# Side-chain replacements in a minibinder against a Bacillus YolD-like protein

The target was a YolD-like protein from Bacillus, possibly a single domain of it. Its binding site lay mainly on a set of strands and neighbouring loops, where aromatic side chains sat among charged ones.

Target sequence: MNNTGVPKMKGRGMVKWQPFASMPEQFAGIKQIVEEHTKIPRPILTQDAKEEIERELLESMKLQKTIMISYYQNGQILHETVVTKVIARQTRMVFFQDLFGFTLRLKFDDIVSVD

The starting binder, a three-helix design of 75 residues: SNAEYIMMLLEFIRDNLDDVYAYIRGDEALASEVDEKARILRNAIRAGDVRLIIRHAEELARLIQEILDEMPPPQ

Predicted complex (target, then binder):
Amino acid sequence: MNNTGVPKMKGRGMVKWQPFASMPEQFAGIKQIVEEHTKIPRPILTQDAKEEIERELLESMKLQKTIMISYYQNGQILHETVVTKVIARQTRMVFFQDLFGFTLRLKFDDIVSVD
Amino acid sequence: SNAEYIMMLLEFIRDNLDDVYAYIRGDEALASEVDEKARILRNAIRAGDVRLIIRHAEELARLIQEILDEMPPPQ
């Protein structure tokens, strides 16, 4: 073995979980009911609208420009302020970074507009 | 304090989420589960509900840790 550098020990370990398997479902129920009553159909976008979205995502990625996106998920239009990190054309996915620093992974086909 | 604990959880999630997505990119069901837990956490943060933030950050962090345990050791 030419180089046997010690692997970096990263603190990937977390405090050991307590079992909570039966509880989260109850807490989500009220919010889920409200979401179901407000569901809308998926918007139909023209080819021109899809091309404009792609141009704006590419600009955001190239310039690291903050944009506001609207996207369809679970019968709702959601909004996030993001910067485009990666456009993965093979899988038709787009990875964004939101204002909290978290990655937001979306299907390109779920993006409705860029504002 | 709760603030320090929350920051530790959120930093852990932020620091590892990209590696997790890269590792599981071929498993759409698992990637969708990570997406859903991240969405729920984001909503809890936006609402400012400390109890929900801790609960959902712990749930996402647990899932991330389980995935990291399957990956090669860190460099």

All structures were computed and all effects came from comparing scores of the modelled interfaces, so nothing was measured. Each mutant was compared with the parent sequence, meaning the best design up to that point.

## Helix 2 and the strand face

I45V left predicted binding essentially unchanged and was not kept. In binder helix 2, Ile45 had rested against the target's Phe100 and Phe102. Valine, shorter by one carbon, reached only Phe100 in a shifted pose, so this particular contact with Phe102 seemed dispensable.

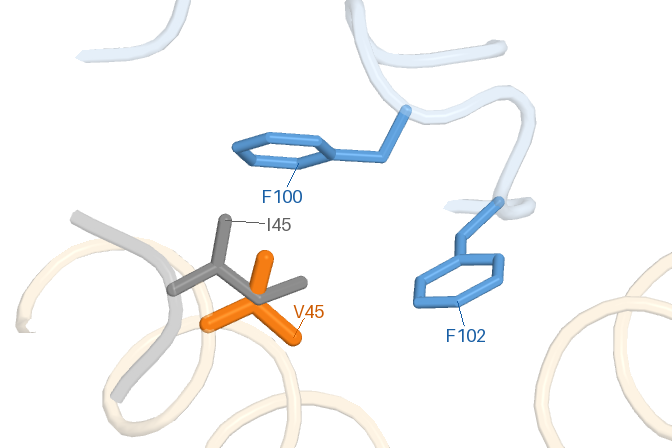
I45V beside target Phe100 and Phe102, with the old side chain in gray, the new one in orange and target residues in blue. Throughout, dashed lines are the polar contacts of just the one model drawn; the description keeps to bonds found in a majority of the models.

S32D/E36T/R55L brought a large predicted loss. Binder Ser32 and Glu36 had grazed target Arg105 and Asn74, respectively, while Arg55 in helix 3 had no regular partner. The mutant could not be placed reliably on the target. Aspartate and threonine both favor helices poorly and may have weakened helix 2, but the old contacts offered little explanation.

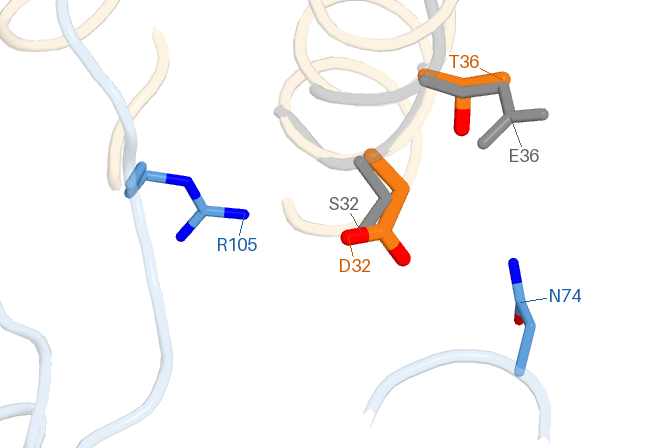
S32D and E36T, overlaid on the parent pose, with target Asn74 and Arg105.

A31I/E70A also underperformed badly in silico. Binder Ala31 had only brushed target Arg105, and Glu70 in helix 3 made no consistent contact. No dependable complex emerged. A bulky isoleucine might have crowded the arginine, although its effect could not be separated from that of E70A.

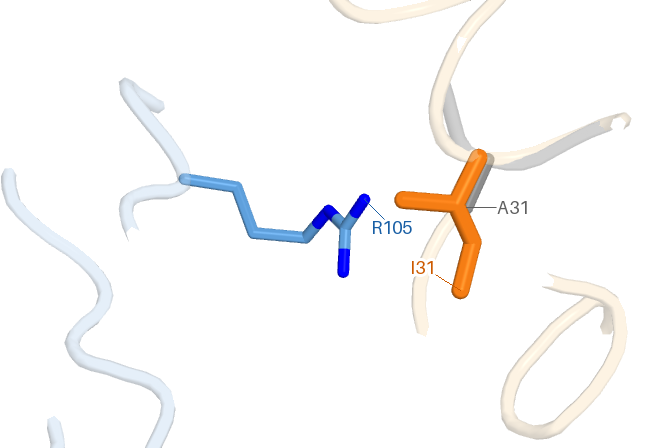
A31I near target Arg105, overlaid on the parent pose.

I45V/R62D scored about level with the parent sequence, which was retained. Binder Val45 again touched target Phe100 but not Phe102, and position 62 in helix 3 had no stable contact with either charge. As the pose moved, binder Arg14 gained a hydrogen bond to the backbone of target Phe100, without a net predicted benefit.

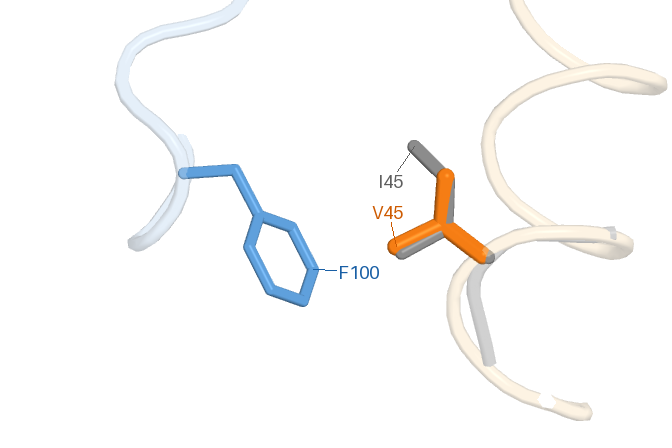
I45V with target Phe100, the old binder overlaid on the new pose.

E28R/E58F was predicted to diminish binding sharply. Binder Glu28 had formed a salt bridge with target Arg105, whereas Glu58 in helix 3 had no steady partner. Reversing the charge at position 28 would have set two arginines side by side, a plausible but unisolated reason why the mutant found no clear placement.

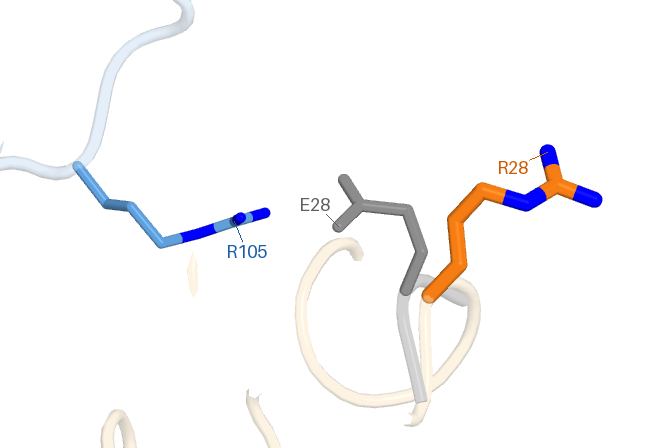
E28R with target Arg105, overlaid on the parent pose.

## Helix 1 and the adjoining loop

With Y21F/A61L/R62K, predicted binding was greatly reduced. Binder Tyr21 had lain across target Phe95, Thr103 and Arg105, and binder Ala61 against target Trp17, while Arg62 had no lasting contact. The mutant's pose was uncertain. Removal of the tyrosine hydroxyl beside polar residues could have mattered, as could the extra bulk of leucine against the tryptophan.

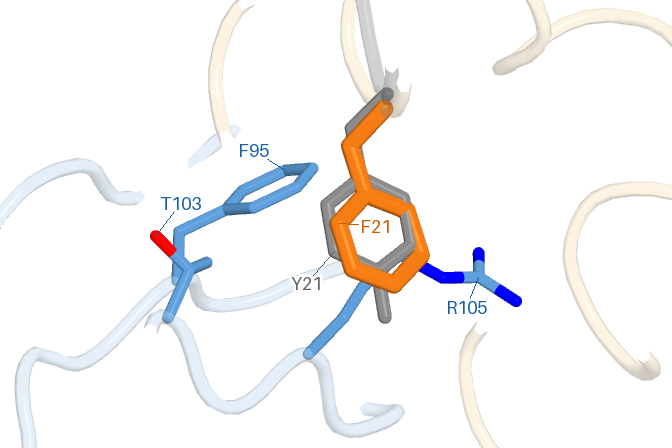
Y21F with target Phe95, Thr103 and Arg105, overlaid on the parent pose.

R25V made no appreciable difference to the score and was not adopted. Neither arginine nor valine at this binder loop position engaged the target consistently, although the pose shifted.

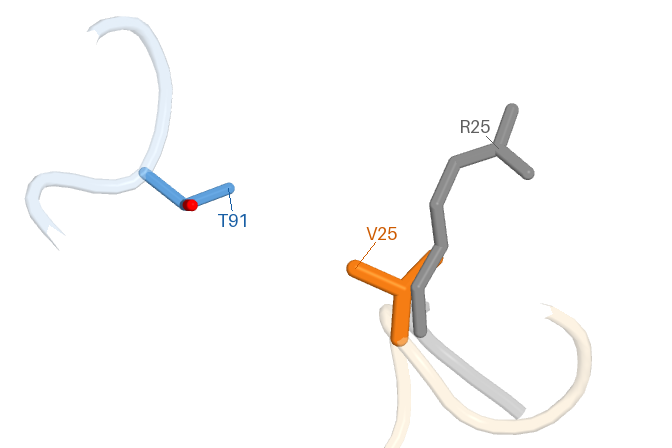
R25V with target Thr91.

F12Y/R14S/R62L was far inferior by the score. Binder Arg14 had packed against target Gly101 and Phe102, binder Phe12 had skimmed target Arg12, and position 62 had no regular partner. The new complex was poorly defined. Serine probably could not supply the packing of arginine's long chain, but the other replacements may have contributed.

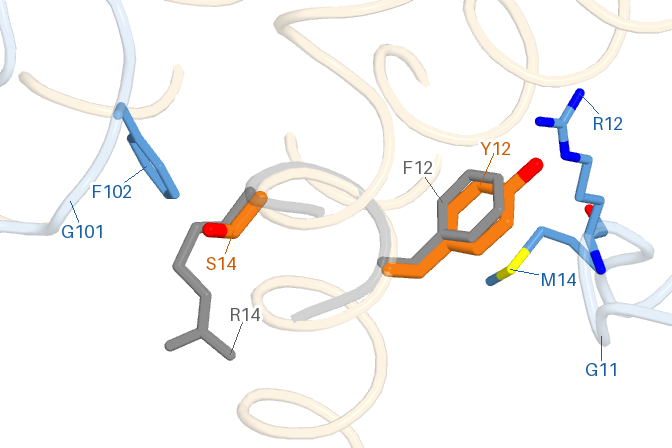
R14S and F12Y, overlaid on the parent pose, with target Gly11, Arg12, Met14, Gly101 and Phe102.

## The salt bridges of helix 2

R42N alone produced a large predicted loss. Binder Arg42 had paired with target Asp98 and leaned on Phe100, and with asparagine there was no reliable pose. The short, neutral amide could not form a salt bridge and presumably offered less surface to the ring, suggesting that the site favored both length and positive charge.

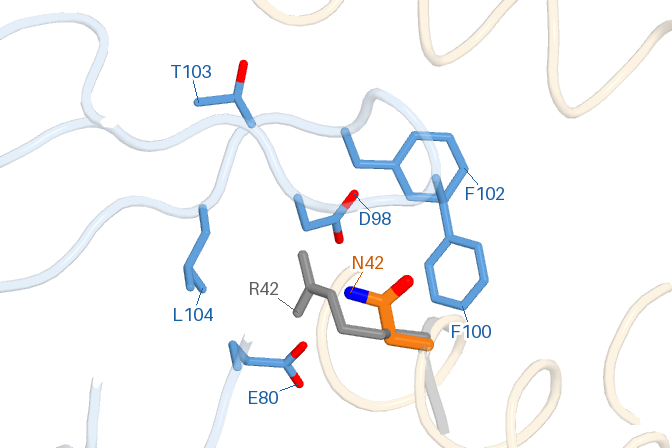
R42N, overlaid on the parent pose, among target residues including Glu80, Asp98, Phe100 and Leu104.

R42Y/E58Y likewise fell far below the parent sequence in silico. Tyrosine at binder position 42 could in principle have packed against target Phe100, but it had no charge to offer Asp98, and no convincing complex appeared. Since binder Glu58 had no steady contact and R42N had fared similarly, removal of the arginine was the likelier cause.

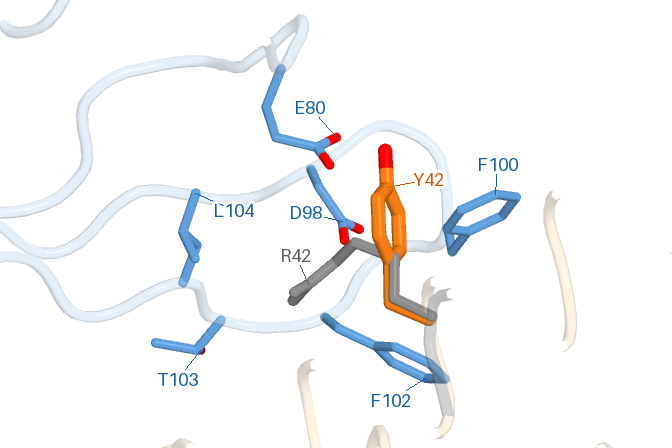
R42Y, overlaid on the parent pose, among target residues including Asp98, Phe100 and Phe102.

D19S/D35P/R46H strongly reduced predicted binding. Binder Asp35 had packed against and paired with target Arg105, and binder Arg46 had paired with target Glu80. Asp19 in helix 1 had no consistent partner. The mutant, which lacked a settled pose, gave up the charges behind both bridges and put a helix-breaking proline in helix 2. Any of these changes might have sufficed.

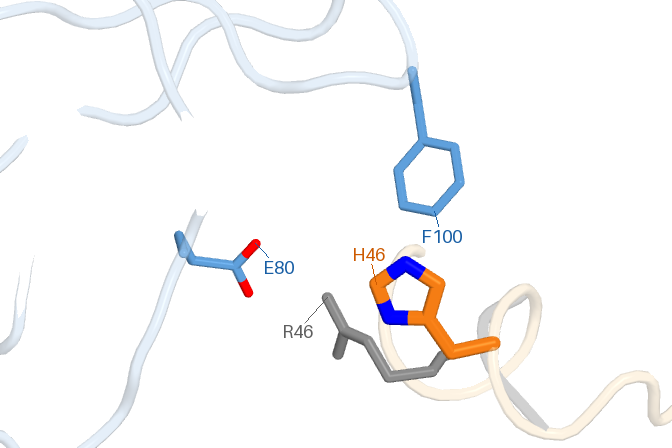
R46H with target Glu80 and Phe100, overlaid on the parent pose.

A steep predicted loss also followed E28T/Q75V. Threonine lacked the charge and reach with which binder Glu28 had bridged to target Arg105, while the binder's terminal Gln75 had no lasting contact. The placement was again uncertain. Together with E28R/E58F, this suggested that losing the acid was costly even without charge repulsion, though position 28 was never changed alone.

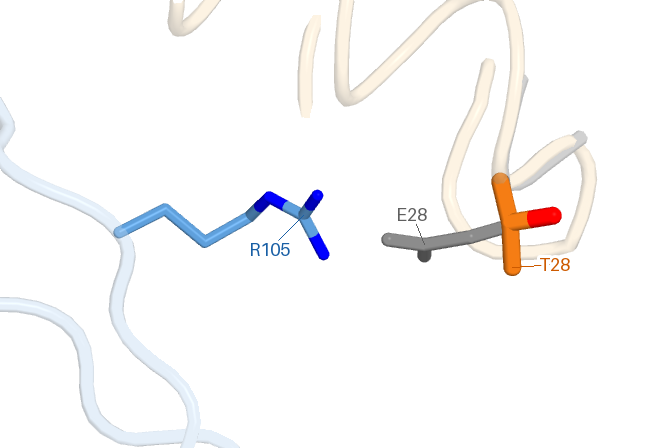
E28T with target Arg105, overlaid on the parent pose.

## Surface positions and the polar rim

E11D/E36D improved predicted binding and became the parent sequence. Both replacements shortened an acidic side chain while preserving its charge. Binder position 11 had no steady contact before or after, and position 36 lost its light touch on target Asn74. The pose shifted and binder Leu9 came to rest on target Met9, so the benefit may have been indirect. Neither replacement could be credited separately.

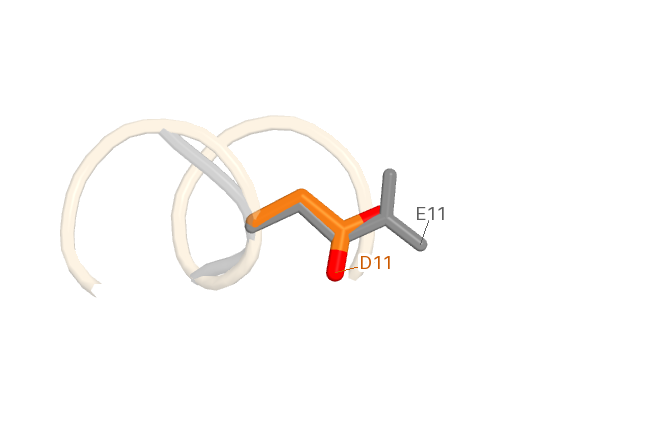
E11D, the old binder overlaid on the new pose, with no target residue near enough to draw.

D18R/D35E underperformed the new parent sequence by a wide margin in silico. Binder Asp18 had made a salt bridge to target Lys85 and a hydrogen bond to Thr103, and arginine would be expected to repel that lysine. D35E kept the charge facing target Arg105 but lengthened the side chain. Without a trustworthy pose, the charge reversal remained only the more likely culprit.

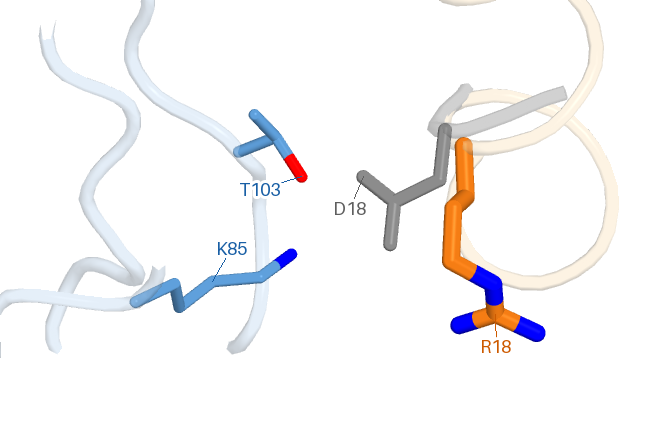
D18R with target Lys85 and Thr103, overlaid on the parent pose.

R25V, now made on top of E11D/E36D, gave a predicted gain and was carried forward. The binder loop residue still had no regular partner, and in the shifted pose binder Phe12 lost its packing against target Pro7. These contacts did not explain the gain. Because the same replacement had earlier been neutral, its effect appeared to depend on the rest of the sequence.

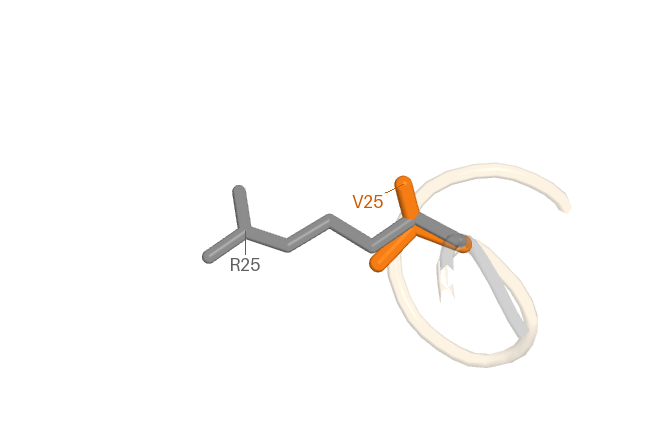
R25V, with no target residue near enough to draw.

## The aromatic patch and its neighbours

M7R/D15E/I45V was predicted to boost binding and took over as the parent sequence. Binder positions 7 and 15 in helix 1 had no stable target contact in either form. This time Val45 kept isoleucine's contacts with both Phe100 and Phe102 of the target, and the pose moved so that binder Arg42 also met target Leu104. A closer fit of helix 2 may have helped, but no replacement could claim the gain alone.

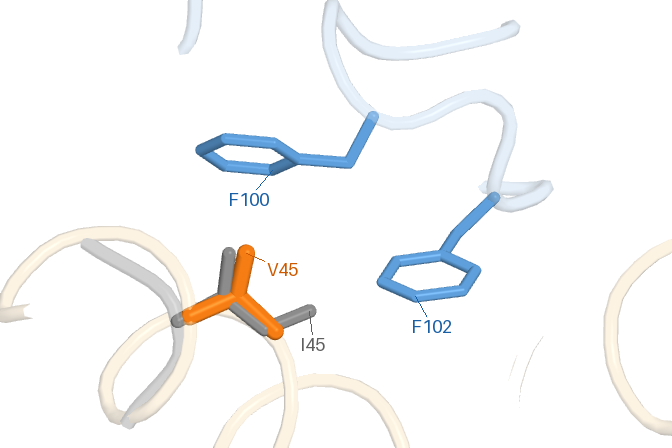
I45V with target Phe100 and Phe102, the old binder overlaid on the new pose.

Predicted binding dropped heavily with V45F/R46M/P72I. Binder Val45 had sat against the target's two phenylalanines, binder Arg46 had bridged to target Glu80 while lying on Phe100, and the binder's loop residue Pro72 had no regular contact. The mutant could not be positioned with confidence. Phenylalanine may have been too large for position 45, and methionine could not preserve the salt bridge.

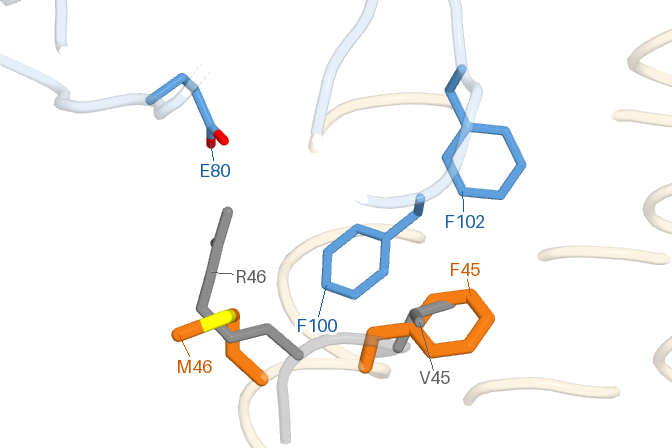
V45F and R46M with target Glu80, Phe100 and Phe102, overlaid on the parent pose.

F12E/Y21R was markedly inferior by the score, a large loss. In the parent sequence, binder Phe12 had packed against target Trp17, and binder Tyr21 against target Phe95, Thr103 and Arg105. Exchanging both rings for charged side chains left no reliable pose, probably because aromatic packing was lost and the new arginine faced Arg105.

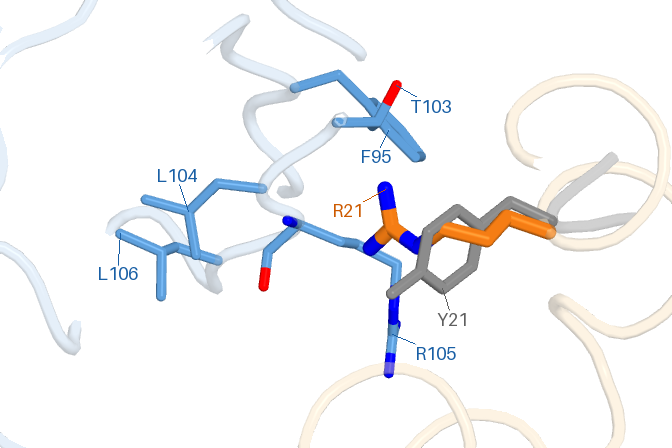
Y21R, overlaid on the parent pose, among target residues including Phe95, Thr103 and Arg105.

R46H/P74W caused a large predicted loss. Binder His46 still touched target Phe100, but the salt bridge to Glu80 became a hydrogen bond, and in the shifted pose binder Arg42 came away from Phe100. The binder's loop position 74 had no steady contact as either proline or tryptophan. The shorter, mostly neutral histidine was therefore the more plausible cause, although it was not tested alone.

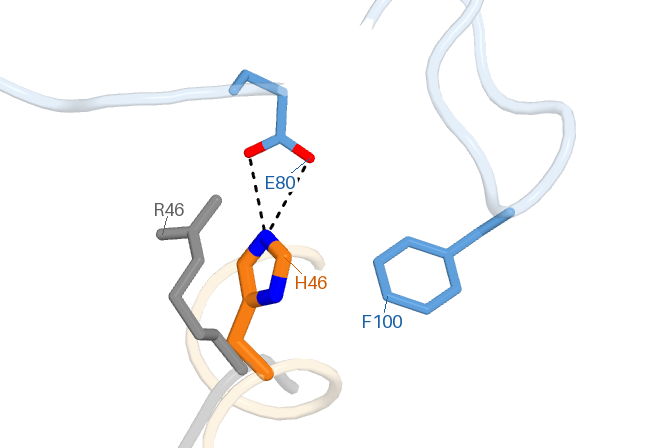
R46H with target Glu80 and Phe100.

## The whole interface

The best design combined M7R/E11D/D15E/R25V/E36D/I45V. It far outperformed the starting binder in silico, and its interface was predicted with confidence.

Final sequence: SNAEYIRMLLDFIRENLDDVYAYIVGDEALASEVDDKARILRNAVRAGDVRLIIRHAEELARLIQEILDEMPPPQ

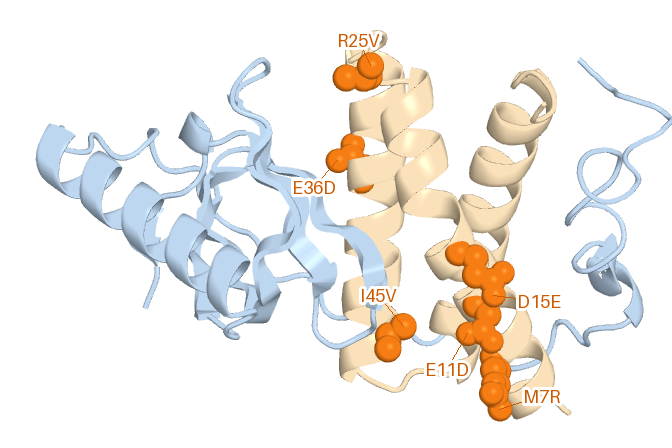
The final complex, with the target in pale blue, the binder in pale orange and side chains that differ from the start as orange spheres.

The predictions favored a binder that covered the target's Phe100 and Phe102 with aliphatic side chains, supplied by Leu10, Ile13, Leu41 and valine or isoleucine at position 45. Binder Arg14 added packing there and a hydrogen bond to the target backbone. Aromatic residues suited two other binder positions, with Tyr21 over target Phe95, Thr103 and Arg105, and Phe12 against target Trp17.

Around that patch, the predictions favored matched charges: binder Asp18 for target Lys85, Glu28 and Asp35 for target Arg105, Arg42 for target Asp98, and Arg46 for target Glu80. The evidence was cleanest for Arg42, since the others were changed only in combination. Every mutant that removed or reversed one of these charges suffered a large predicted loss. Proline within helix 2 and added bulk at binder positions 31, 45 or 61 also looked worth avoiding, on less direct evidence. The predicted gains came from mutants that kept the charge pairs and changed peripheral positions, with at most a conservative trim at the aromatic patch.